The starting design is an 88-residue minibinder that rests its second helix in an aromatic pocket of its target, a peptidylprolyl isomerase from Dothideomycetes, while its first helix lies along a neighbouring loop. All structures here are modelled, and every statement about binding is a computed prediction rather than a measurement.

Target: MGVEKQTINPGNGADKPKKGDDVTMEYTGYLFDSSAKDNKGKKFDSSVGRADFITKIGLGRVIKGWDEGILGNASQEGMSLGEKATLTISSDYGYGSRGFPGHIPPNSSLVFDVELKAINGKTA

Starting design: SMEEAVNELKKNFNIIALVRLLKKIKEAIKTGKVVKDKIDGKEVEVEIDDKEKKIVKVRIEDENGKISYVYLQYKIEGDDVYFKPVKR

The two are predicted to dock like this:
Amino acid sequence: MGVEKQTINPGNGADKPKKGDDVTMEYTGYLFDSSAKDNKGKKFDSSVGRADFITKIGLGRVIKGWDEGILGNASQEGMSLGEKATLTISSDYGYGSRGFPGHIPPNSSLVFDVELKAINGKTA
Amino acid sequence: SMEEAVNELKKNFNIIALVRLLKKIKEAIKTGKVVKDKIDGKEVEVEIDDKEKKIVKVRIEDENGKISYVYLQYKIEGDDVYFKPVKR
């Protein structure tokens, strides 16, 4: 339950976002599907080919799995600048029993490939 | 429908950003006040447009100063709020 982060490419290890920082993310989100390669089912959202996504982090402006996956929690370290990771997110850390009609079914687990491209405008 | 409302909002926002936007729309409905925010680099202003018809207006100003409006009819069922887009 919650979020699990698997690092694909390490970041610089030194620059880590804090609660309230602006983070700039590249991402692709998939519905979790255990029968699909890497559990990546249907793609429901992506920033690839568009502007990178900017948000303040740790403030509930995005799903909980993003806040805790990017900032880290008691069980795992957060991302550092330049890191690419896969976030596997349970439905209660995602869009819950409601989902997003037409895009994310109720009680969906999610898989996100993410890259932390900037913290408060600073790039790797 | 709610799906149609999501599709309309997606013209300006990725799905990941809609968590915050929907919270702000609900806040405007609950309080009756104008709610301002900055979401994904865009300035957002939400207010009730027509209380009798239950229409909320979302004003979106992008980083280039281009202004867009989204009008949503809302329906409150318990703790949930449902939306459908309406045309001006």

Binder Ile16 sits among target Tyr27, Phe53, Val62, Ile63, Trp66 and Phe112. Binder Ile15 lies against target Phe44, Tyr95, Phe100 and His103, and both isoleucines hydrogen-bond through their backbones to target Asp45. Each mutant is compared with the template, the best design so far. Residues belong to the binder unless marked as the target's.

## Mutant 1

With leucine in place of both Ala17 and Asp40, and tyrosine in place of Val81, predicted affinity falls sharply. In the template, Ala17 and Asp40 touch target Phe53, and the Val81 backbone bonds to target Arg98. The mutant has no reliable bound structure, so the cause stays unresolved.

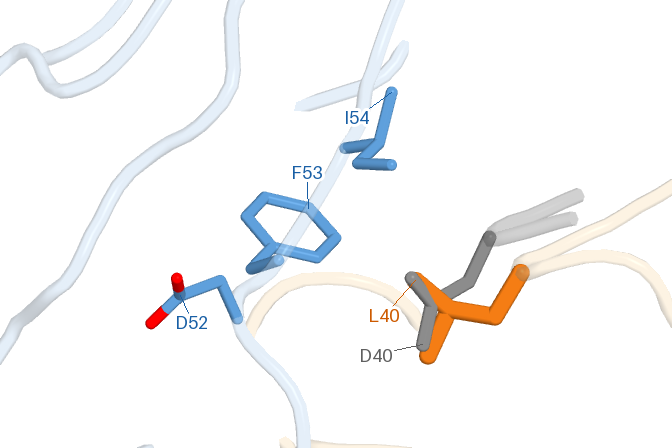
Leucine in place of Asp40, with the old side chain gray, the new one orange, and target Asp52, Phe53 and Ile54 blue. Each close-up shows one of several predicted models, with close polar atoms joined by dashes; the text counts only contacts that most of the models share.

## Mutant 2

Aspartate in place of Lys10 is predicted to weaken binding greatly. The lysine lies against target His103, and without it the binder cannot be placed with confidence. A short, negative side chain probably cannot supply the same contact.

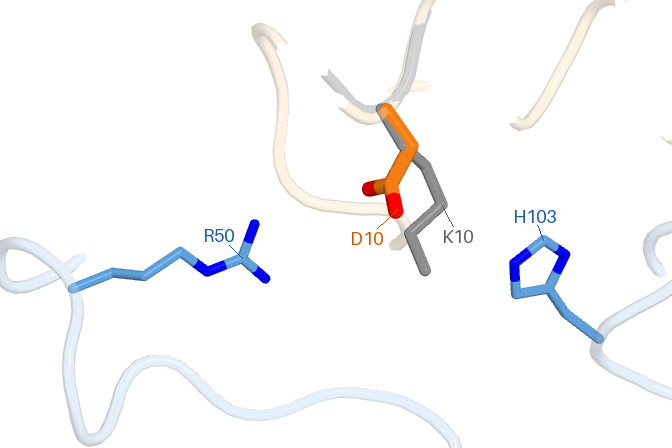
Aspartate in place of Lys10, with target Arg50 and His103.

## Mutant 3

With tryptophan in place of Val19, predicted affinity rises. On the second helix, valine meets target Val62 and Tyr95; the indole also reaches target Gly60, Arg61 and Ile63. This wider coverage may explain the gain, along with a new salt bridge from Asp80 to target Arg98. The mutant becomes the template.

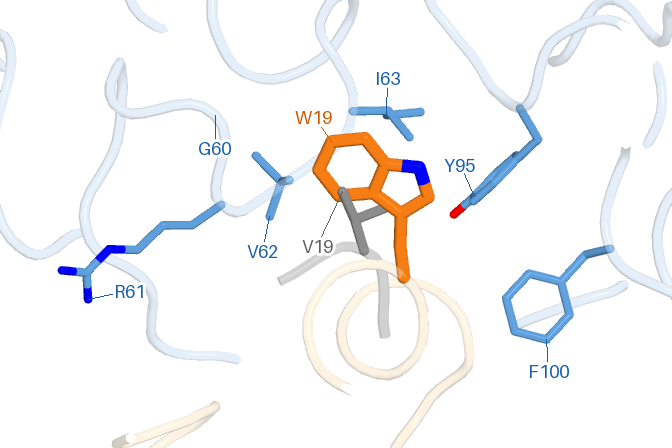
Tryptophan in place of Val19, with target Gly60 through Ile63 and Tyr95.

## Mutant 4

Glutamine in place of both Ile15 and Ala17 leaves predicted binding far weaker. The original side chains face target Phe44, Phe100 and Phe53, rings that probably make poor company for polar amides. No dependable complex emerges, and neither replacement can be blamed alone.

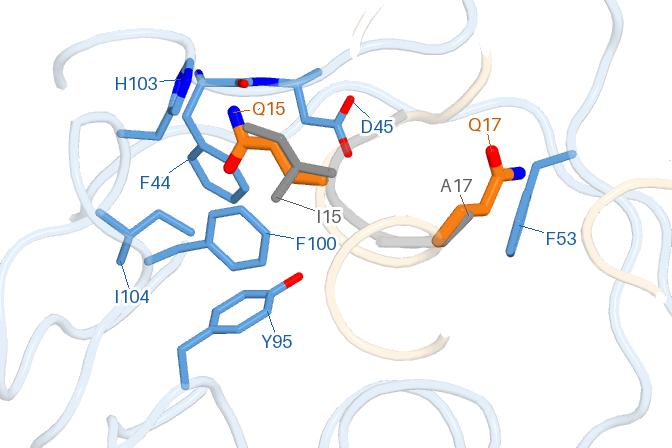
Glutamine in place of Ile15 and Ala17, overlaid on the template's pose, with target Phe44, Phe53 and Phe100.

## Mutant 5

Tyrosine in place of Ile15, with glycine in place of Leu18, is expected to hurt badly. Both original residues touch target Phe100. Tyrosine may crowd the site, while glycine removes a side chain and may loosen the helix, but the mutant's placement is too uncertain to tell.

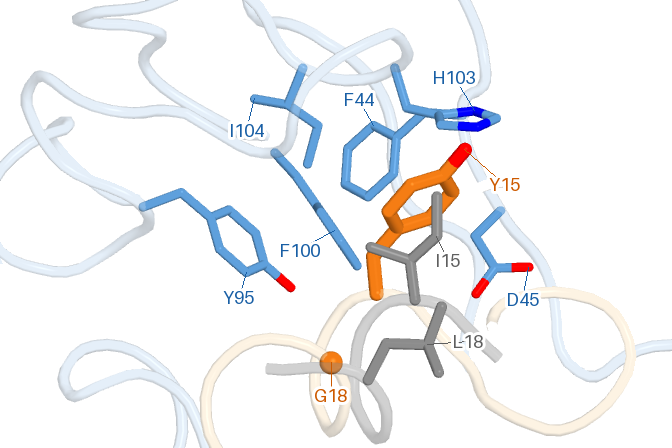
Tyrosine in place of Ile15 and glycine in place of Leu18, with target Phe44, Tyr95 and Phe100.

## Mutant 6

With tyrosine in place of Leu22, predicted binding is reduced. Leucine leans on target Phe100, whereas tyrosine lies against target Arg98 and hydrogen-bonds to it. Ile16 trades target Ile63 for Phe112, and Asn14 and Ala17 lose their packing against target Tyr27 and Phe53, suggesting that the helix shifts in the pocket.

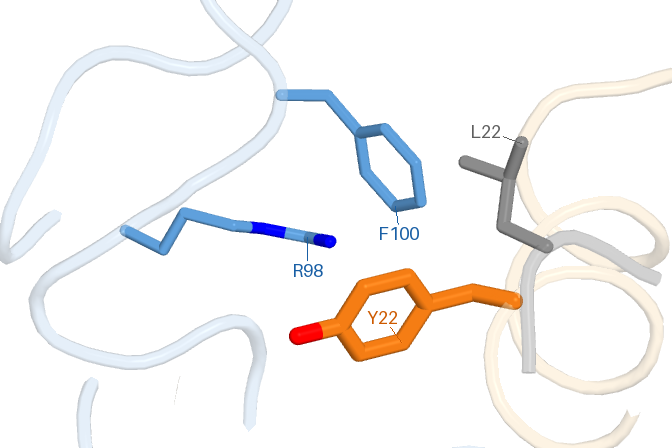
Tyrosine in place of Leu22, with target Arg98 and Phe100.

## Mutant 7

Phenylalanine in place of Leu18 and methionine in place of Asp40 make predicted affinity fall steeply. Leu18 adjoins target Phe100, and Asp40 bonds to the backbone of target Ile54. Added bulk or the loss of that bond could be responsible, but there is no trustworthy pose to inspect.

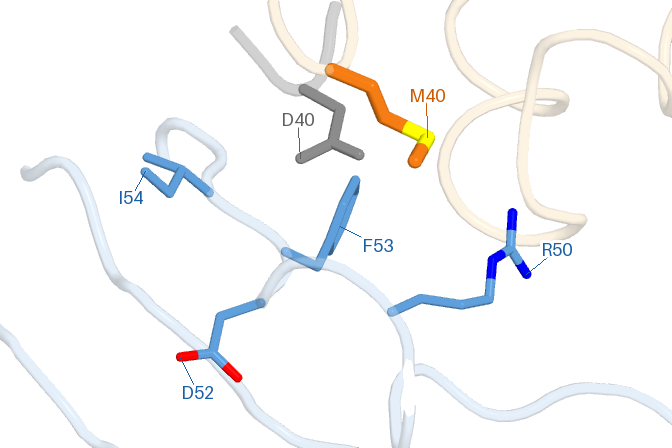
Methionine in place of Asp40, with target Asp52, Phe53 and Ile54.

## Mutant 8

Valine in place of Trp19, with histidine in place of Arg20, is predicted to strengthen binding. Arg20 holds a positive charge near target Arg61. Histidine, mostly neutral, keeps that contact, adds a hydrogen bond between the backbones and probably eases repulsion. Valine covers less than tryptophan, touching only target Arg61 and Val62. This new template differs from the start by His20 alone, which isolates that replacement as favourable.

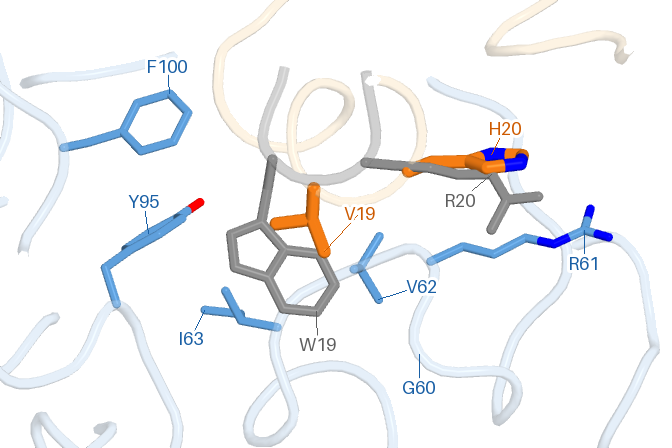
Valine in place of Trp19 and histidine in place of Arg20, with target Arg61, Val62 and Tyr95.

## Mutant 9

With isoleucine in place of both Val6 and Lys36, and phenylalanine in place of Leu22, predicted binding is improved. Ile6 keeps valine's contact with target Phe100 and extends to target Pro101. Phe22, like leucine, meets target Phe100, while position 36, on a strand, makes no lasting contact. Fuller nonpolar coverage of the target loop is a plausible cause, though no replacement is isolated. All three enter the template.

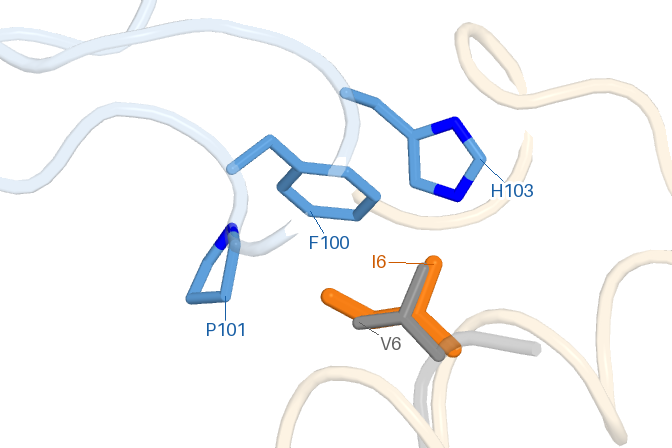
Isoleucine in place of Val6, with target Phe100, Pro101 and His103.

## Mutant 10

Tryptophan in place of His20 makes predicted binding weaker. The indole still touches target Arg61, but the backbone bond disappears, as does Val19's contact with that arginine. A new salt bridge from Asp37 to the same arginine apparently fails to compensate.

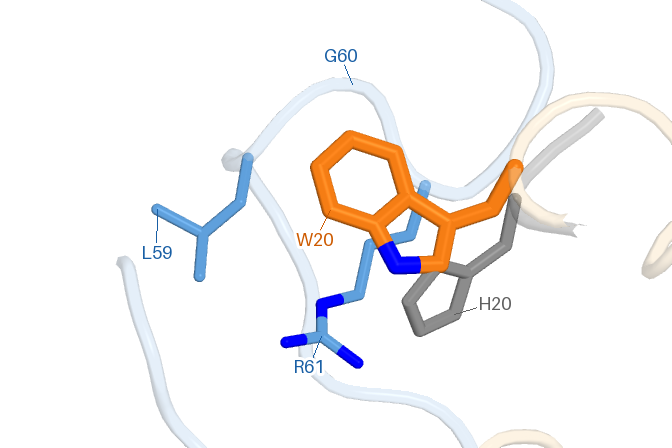
Tryptophan in place of His20, with target Leu59, Gly60 and Arg61.

## Mutant 11

With tyrosine in place of Asn12 and asparagine in place of Asp40, predicted binding is essentially unchanged. Neither residue at position 12 engages the target steadily, and Asn40 preserves the contacts with target Phe53 and Ile54. The template stays as it is.

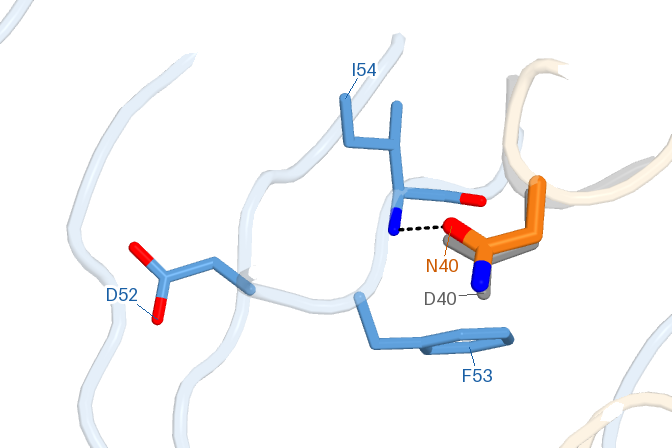
Asparagine in place of Asp40, with target Asp52, Phe53 and Ile54.

## Mutant 12

Valine in place of Ile6, phenylalanine in place of His20 and lysine in place of Ile36 are together expected to hurt severely. Position 6 loses target Pro101, position 20 loses its backbone bond, and Val19 leaves target Arg61 and Val62, although Asp37 and Lys38 gain bonds to that arginine. The resemblance to mutant 10 suggests that position 20 contributes.

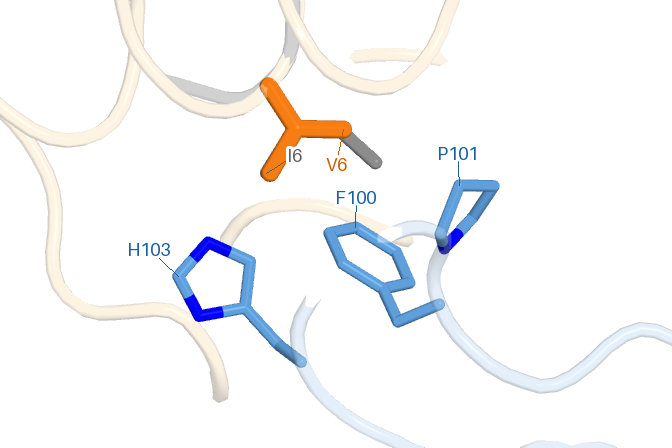
Valine in place of Ile6, with target Phe100, Pro101 and His103.

## Mutant 13

With lysine in place of Ile6, predicted affinity falls a long way. Lysine still reaches target Phe100 and Pro101, but Phe22 and Met2 lose their respective contacts with them. A charge beside this nonpolar patch seems to disturb the surrounding fit.

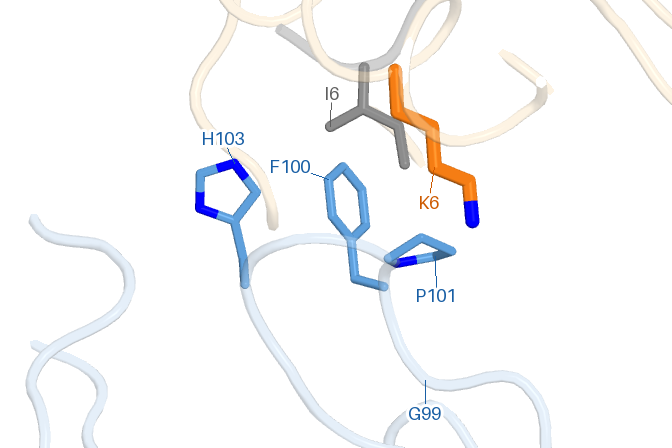
Lysine in place of Ile6, with target Gly99, Phe100 and Pro101.

## Mutant 14

Methionine in place of Ile6 and asparagine in place of Ile16 are predicted to weaken binding. Methionine keeps isoleucine's partners, but Asn16 loses target Val62 and Ile63. Phe22 also leaves target Phe100, and Asn14 no longer rests on target Tyr27. An amide in the greasy pocket is the likelier cause, though methionine may contribute.

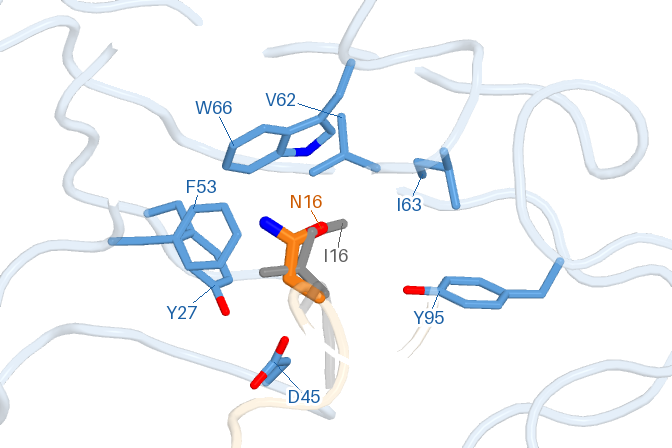
Asparagine in place of Ile16, with target Tyr27, Phe53, Val62, Ile63 and Trp66.

## Mutant 15

Asparagine in place of Asp40, now alone, leaves predicted binding about the same, and is not carried forward. The amide still touches target Phe53 and bonds to the backbone of target Ile54, so the negative charge appears dispensable.

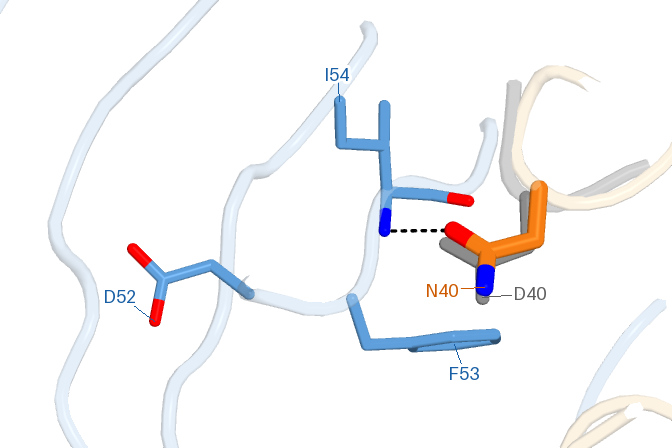
Asparagine in place of Asp40, beside target Asp52, Phe53 and Ile54.

## Mutant 16

With methionine in place of Asn14 and isoleucine in place of Asp40, predicted binding is greatly reduced. Methionine spreads over target Tyr27, Ser47, Arg50 and Phe53 but forfeits asparagine's hydrogen bonds to target Tyr27 and Arg50. Isoleucine retains target Phe53 but loses the bond to target Ile54. Nonpolar contact seems a poor substitute at one or both loop positions.

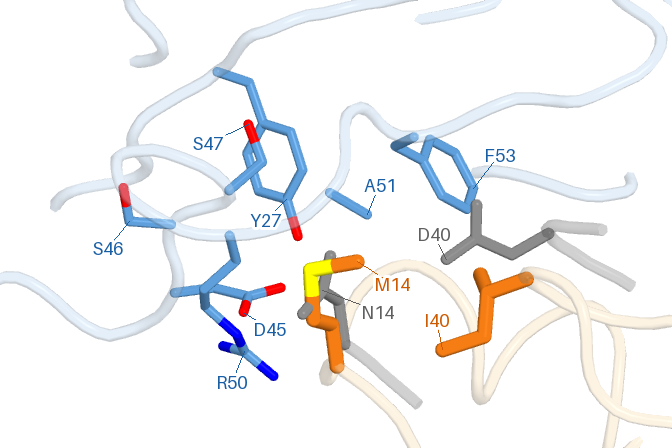
Methionine in place of Asn14 and isoleucine in place of Asp40, with target Tyr27, Arg50 and Phe53.

## The resulting design

The best design is mutant 9, which carries Ile6, His20, Phe22 and Ile36. Its interface is modelled with confidence, and its predicted binding is far stronger than that of the start.

Final design: SMEEAINELKKNFNIIALVHLFKKIKEAIKTGKVVIDKIDGKEVEVEIDDKEKKIVKVRIEDENGKISYVYLQYKIEGDDVYFKPVKR

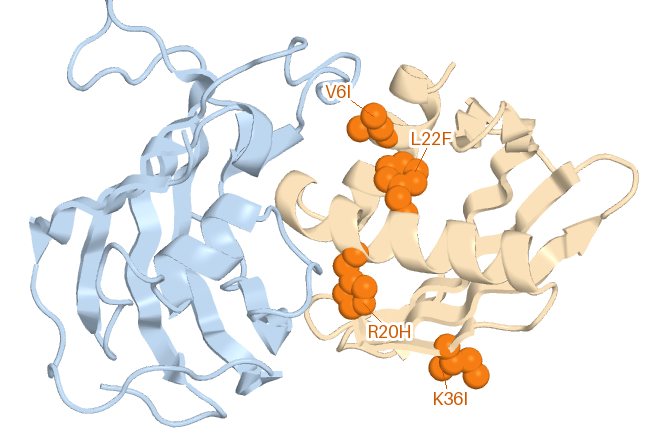
The final complex, with the target pale blue, the binder pale orange, and side chains that differ from the start as orange spheres.

## What the target asks of a binder

The predictions favour a nonpolar centre, with Ile15 and Ile16 in the aromatic pocket and their backbones bonded to target Asp45. Around target Phe100 they favour hydrophobic side chains at positions 6, 18 and 22, while position 19 accepts valine or tryptophan. At the rim they favour hydrogen bonding: histidine at 20 beside target Arg61, asparagine at 14, and aspartate or asparagine at 40.

They disfavour lysine at 6, aspartate at 10, arginine or tryptophan at 20, and tyrosine at 22. Polar residues at 15 to 17, glycine or phenylalanine at 18, phenylalanine at 20, and nonpolar residues at 14 or 40 also look best avoided, though that evidence comes only from combined replacements.